# Side-chain replacements in a minibinder against a pentapeptide repeat protein

The target is a pentapeptide repeat-containing protein from an unclassified Coleofasciculus.

Target sequence: MHIDETKHPVKVNLSGKNFSGKDLSGANLRGANLRGANLSGTDLSNANLSRANLSGANLSGADLSGANLSYTNLIRADLSLANLSLAILIRARLNNADLLAADLIGTDLKGADLRNADLKGADLSDANLRGVDLRGVKLSRVNLKGADLRGAQLSQVKLKSAYLRGVKLVS

Starting binder: MRIFDDDDDDFGFSARDRAVFSLIRFLLFEFRLRLKYGKNSPSETVKEIRELKEKIEEILKEADR

All structures and binding outcomes here are computed predictions, and none has been measured.

## The binder's loop and two helices

The first design carries F13W+I49V. The binder's loop residue F13 lies against target R141, S161, A162 and Y163, while I49 in helix 2 rests on target S40 and S60. Predicted affinity turns out higher, and this becomes the working design. W13 extends to target V142 and N143 and hydrogen bonds to the backbone of S161, while V49 keeps only S60. The indole, which offers a broader face and an NH donor, plausibly helps, though the two replacements are not separated.

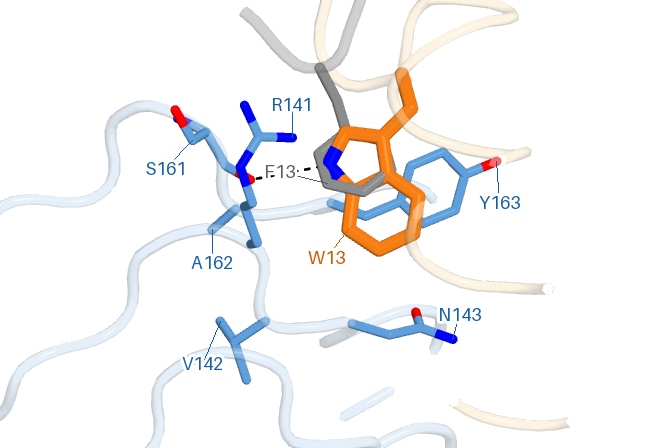
F13W near target R141, N143, S161 and Y163, with the old side chain gray, the new one orange and target residues blue. Only one of the repeated predictions is pictured each time, with dashes for its possible hydrogen bonds; the text goes by what most predictions agree on, which may be fewer bonds.

In L28F+P42H, the original L28 of helix 1 touches target L81, and the backbone of P42 in helix 2 hydrogen bonds to target S20. Introducing the pair sharply lowers predicted binding, and it is set aside. F28 spreads to target A82, N83 and D103, and H42 bonds to target N18 and N38. However, binder R25 trades its bonds to the target backbone for a salt bridge with D103, which binder R32 loses. The added bulk may displace these arginines.

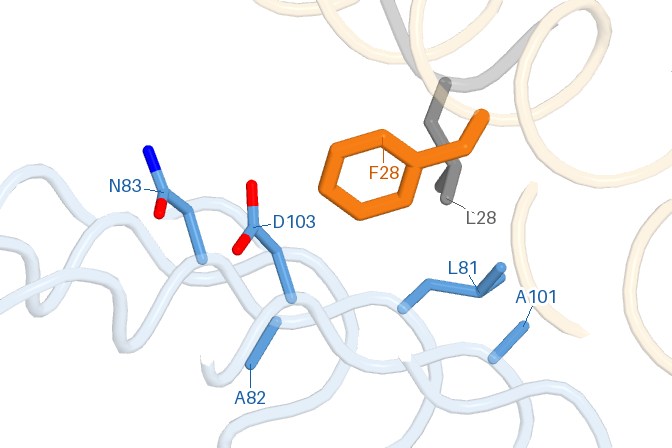
L28F beside target L81, A82, N83 and D103.

F21V+R32N alters helix 1, where F21 covers target D123 and N143, and R32 bonds to the backbone of target L81, touches N83 and pairs with D103. With these replacements the binder is predicted to be much weaker, so neither is kept. V21 only grazes target R141, and N32 finds no lasting partner. Both side chains are probably too short to reach the former partners.

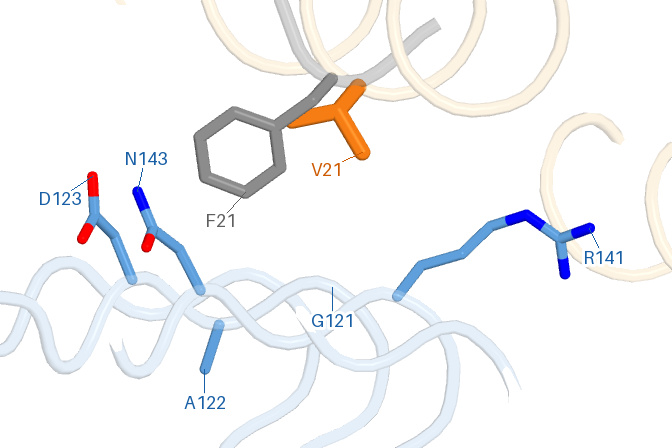
F21V near target D123, R141 and N143.

R18L+P42G replaces a helix 1 arginine with no stable target contact, along with the proline whose backbone bonds to target S20. Prediction places it above the working design, which it succeeds. L18 also stays clear of the target, G42 retains the S20 bond, and binder V49 now reaches target G61. Glycine may let helix 2 settle more comfortably, but the contacts explain little and neither replacement can be credited alone.

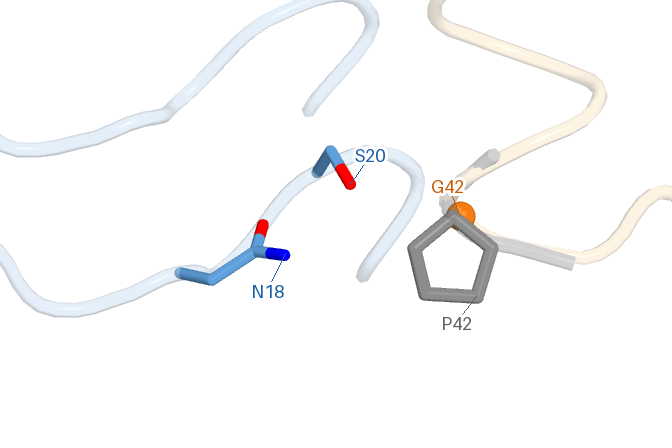
P42G beside target N18 and S20.

## The margins and the aromatic contacts

D9E+T45K changes a loop aspartate that has no regular partner and a helix 2 threonine lying over target G21 and G41. The pair is predicted to be binding-neutral and is not adopted. E9 remains unengaged, while K45 gives up G41 and hydrogen bonds to the backbone of G21, perhaps an even exchange.

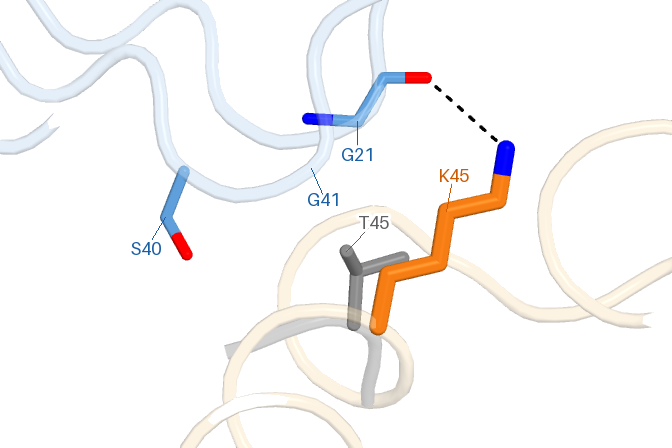
T45K near target G21, S40 and G41.

D6S+T45K combines the same threonine replacement with one at another unengaged loop aspartate. Computed affinity is essentially unchanged, and the working design stands. S6 brushes target R165, and K45 again bonds to target G21, while binder G42 loses its bond to target S20. With either companion, the lysine's new hydrogen bond brings no evident benefit.

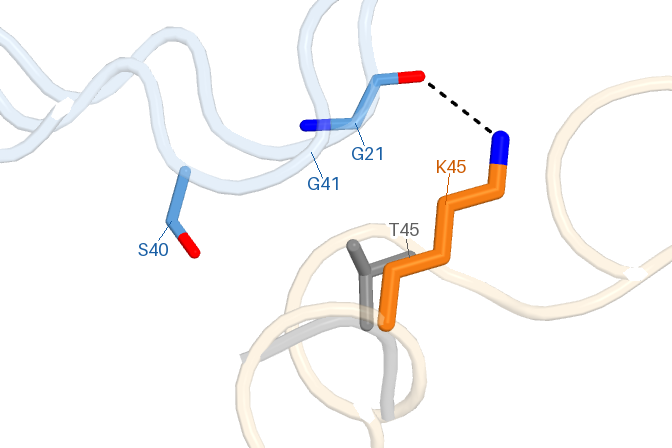
T45K, from the D6S design, near target G21, S40 and G41.

F21W+E57I concerns the ring over target D123 and N143 and a helix 2 glutamate resting on target L100. Introducing both leaves predicted binding intact, and neither is carried forward. W21 and I57 keep the same partners. Given the earlier design with valine, position 21 seems to suit an aromatic ring, with no sign that a larger one helps.

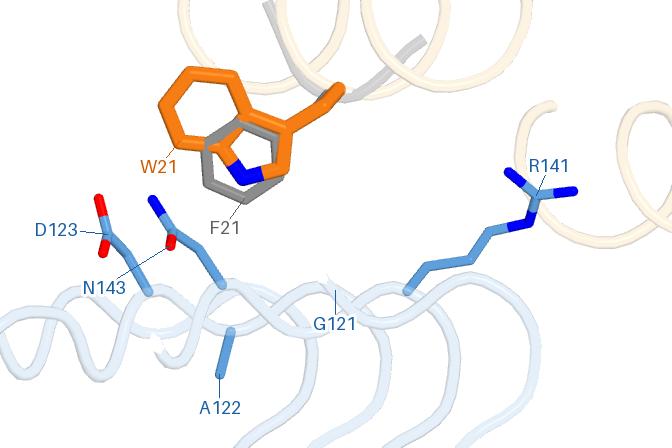
F21W beside target D123 and N143.

In M1Q+G12A, the binder's terminal methionine starts without a settled contact, and loop G12 skims target A162 and Y163. The modelled binder becomes neither tighter nor weaker, so the working design remains. Q1 grazes target L169 and V170, and A12 meets target R165. These peripheral contacts probably bury too little surface to matter.

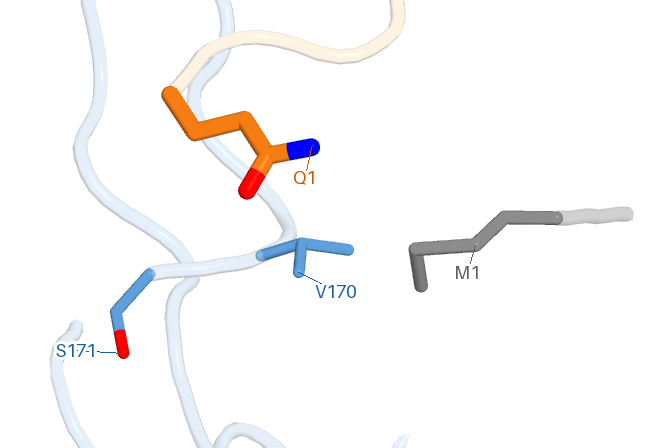
M1Q near target V170 and S171, with the old binder laid onto the new pose.

W13Q+V49Y replaces the tryptophan that contacts target N143, A162, Y163 and the S161 backbone, and the valine over target S60 and G61. Prediction puts it far below the working design, and it is dropped. Q13 retains only a faint touch on S161. Y49 adds target G41 and L81 and a bond to the G61 backbone, but binder F31 leaves G61 and binder R32 loses its salt bridge. Lost aromatic packing at 13, crowding at 49, or both could be responsible.

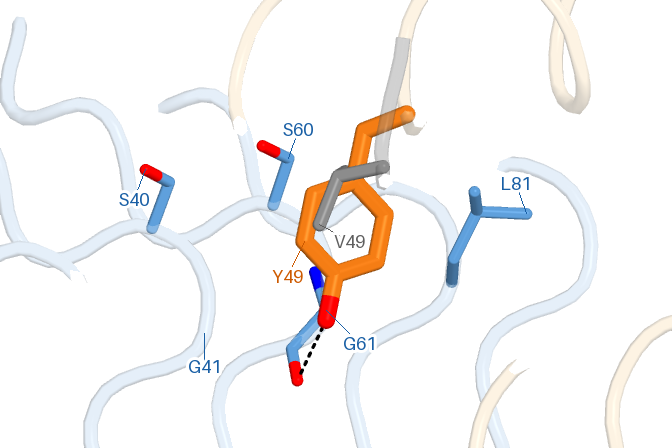
V49Y among target G41, S60, G61 and L81.

In F11Y+R32H, loop F11 initially lies on target L164 and forms backbone-to-backbone bonds with L164 and R165, while R32 bonds to the target's L81 and A82 backbone and pairs with D103. The combination is computed to be binding-neutral and is not retained. Y11 preserves the loop contacts. H32 lacks the salt bridge but touches target G61 and N83 and still bonds to L81. The charge pair therefore seems dispensable when other contacts persist, as they did not with asparagine.

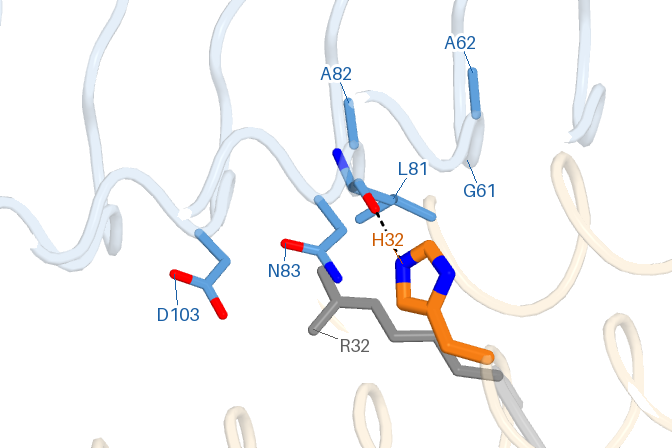
R32H near target G61, L81, N83 and D103.

## Packing along the loop and helices

I3L+F11G changes loop I3, which touches target L159, and removes the ring lying on target L164. Predicted affinity comes out about the same, leaving the working design in place. L3 reaches target L159, L164 and L169, and G11 keeps a backbone bond to L164. Position 11 may act mainly through its backbone, or L3 may compensate for the missing ring.

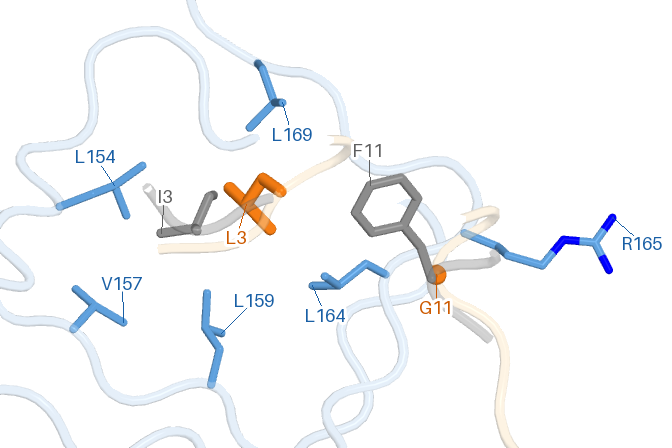
F11G and I3L near target L159, L164, R165 and L169.

I24V+L52V shortens a helix 1 residue that grazes target A101 and a helix 2 residue resting on target L81. The pair is expected to leave binding intact and is not taken up. Both valines keep those partners, although binder V49, I56 and L60 shed some packing. Modest trimming appears tolerable here.

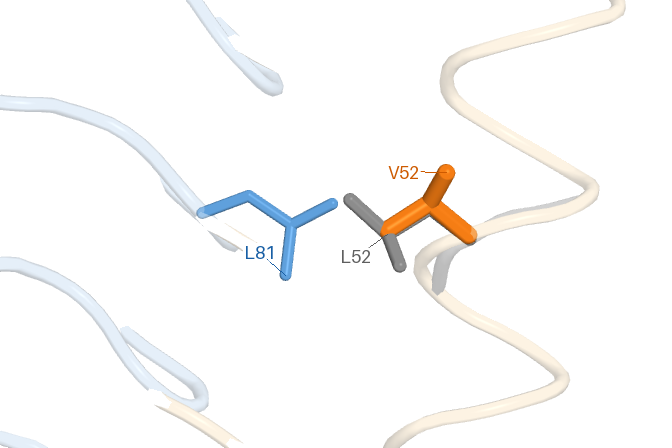
L52V beside target L81.

F4V+T45V replaces a loop ring in faint contact with target L169 and the threonine over target G21 and G41. The binder is predicted to be no tighter and no weaker, and the working design continues. V4 brushes target L164, while V45 covers both glycines. Valine resembles threonine in shape, which suggests the hydroxyl is unnecessary.

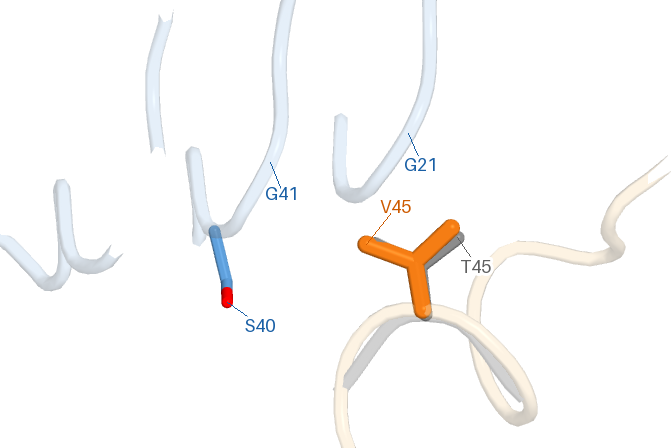
T45V over target G21 and G41.

R25E+L28V involves the helix 1 arginine that hydrogen bonds to the backbone of target A101 and G121, and the leucine on target L81. Prediction ranks it far beneath the working design, so it goes no further. V28 still touches L81, but glutamate cannot donate the arginine's hydrogen bonds and puts a negative charge near target D123. The charge reversal is the likelier cause, although the shorter valine may contribute.

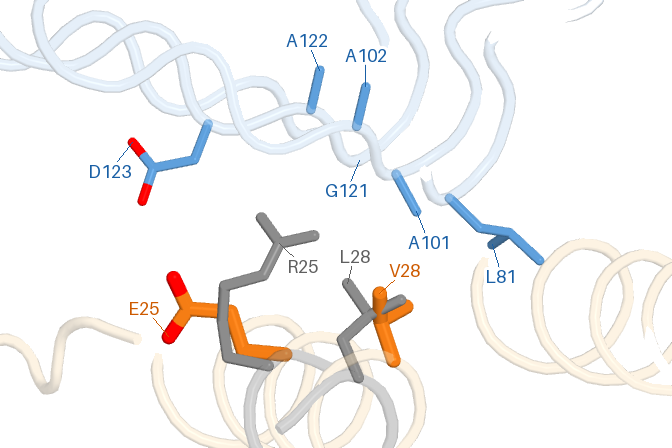
R25E and L28V near target L81, A101, G121 and D123.

## The length of helix 2 and the terminal loop

D6N+G42S alters the unengaged loop aspartate and the glycine bonded to target S20. It is binding-neutral in the prediction and is not kept. N6 touches target L159, and S42 adds bonds to target N18 and S20, while binder T45, V49 and A63 lose some packing. These changes may offset each other.

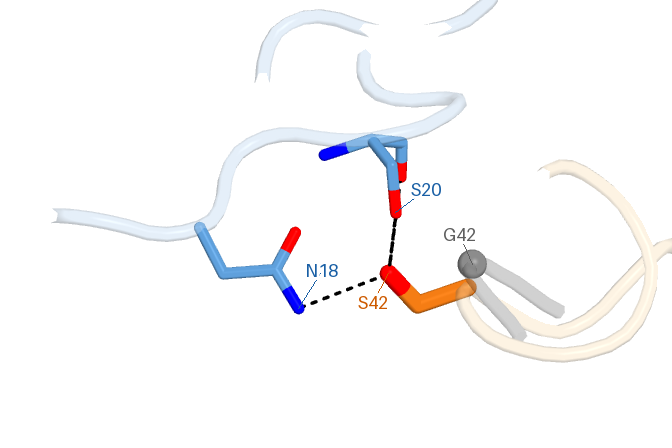
G42S beside target N18 and S20.

I56R+D64M replaces two helix 2 residues: I56, which lies on target A101, and D64, which forms salt bridges with target R141 and K160. Predicted affinity turns out much lower, and the pair is discarded. The binder cannot be placed reliably, so its new contacts are unknown. Putting a long, charged side chain at a nonpolar contact and removing the acidic partner of two basic residues could each be costly.

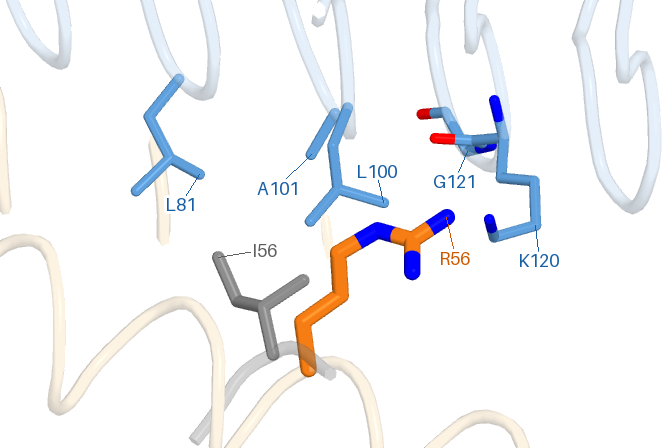
I56R near target L81, L100, A101 and K120.

I3L+T45A returns to the isoleucine on target L159 and the threonine over target G21 and G41. Introducing them leaves computed binding about where it was, and neither is adopted. This time L3 holds no stable contact, and A45 only skims G21. Both positions appear to contribute little.

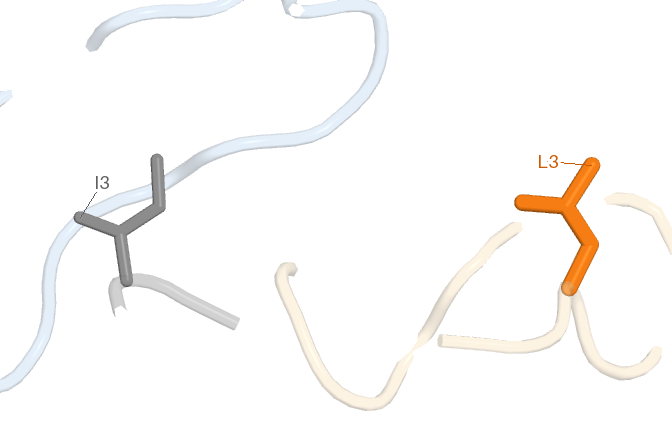
I3L, with the old binder laid onto the new pose and no target residue close enough to draw.

F4M+F31L replaces the loop ring that grazes target L169 and a helix 1 ring lying on target G61. The binder is modelled as neither tighter nor weaker, so the working design is unchanged. M4 has no persistent partner, and L31 lightly touches target L81. Neither ring seems essential.

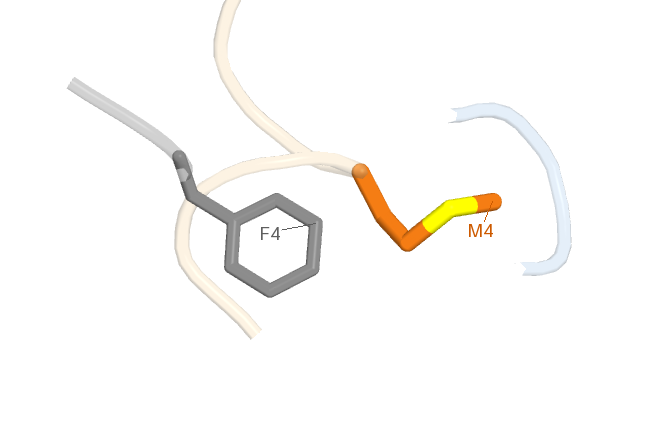
F4M, with the old binder laid onto the new pose and no target residue near enough to draw.

## The interface as a whole

The best design carries F13W+R18L+P42G+I49V. It is predicted to bind far better than the starting binder, with a confidently modelled interface.

Final binder: MRIFDDDDDDFGWSARDLAVFSLIRFLLFEFRLRLKYGKNSGSETVKEVRELKEKIEEILKEADR

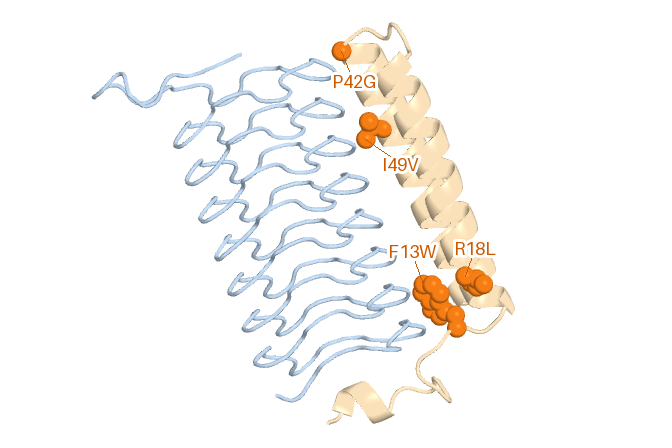
The final complex, with the target pale blue, the binder pale orange and side chains that differ from the start as orange spheres.

Because replacements come in pairs, the preferences of single positions are inferences. The predictions favor aromatic residues on the binder at 13, where tryptophan covers target N143, A162 and Y163 and bonds to the S161 backbone, and at 21, over target D123 and N143. They favor arginine at 25, donating hydrogen bonds to the backbone of target A101 and G121, and arginine or histidine at 32, reaching the backbone of target L81. In helix 2, they support a nonpolar residue at 56 and an acid at 64, facing target R141 and K160. Binder K53, paired with target D78 and D98, and binder D17, paired with target R141, also belong to the interface but are never varied.

Compact side chains suit the remaining close approaches: leucine at 28, glycine or serine at 42 and valine at 49. Position 45 and the tested loop positions other than 13 are permissive. The predictions argue against bulky rings at 28, 42 or 49, against shortening both 21 and 32, and against negative charge facing target D123. Added contacts do not by themselves signal tighter predicted binding, especially when they displace existing ones.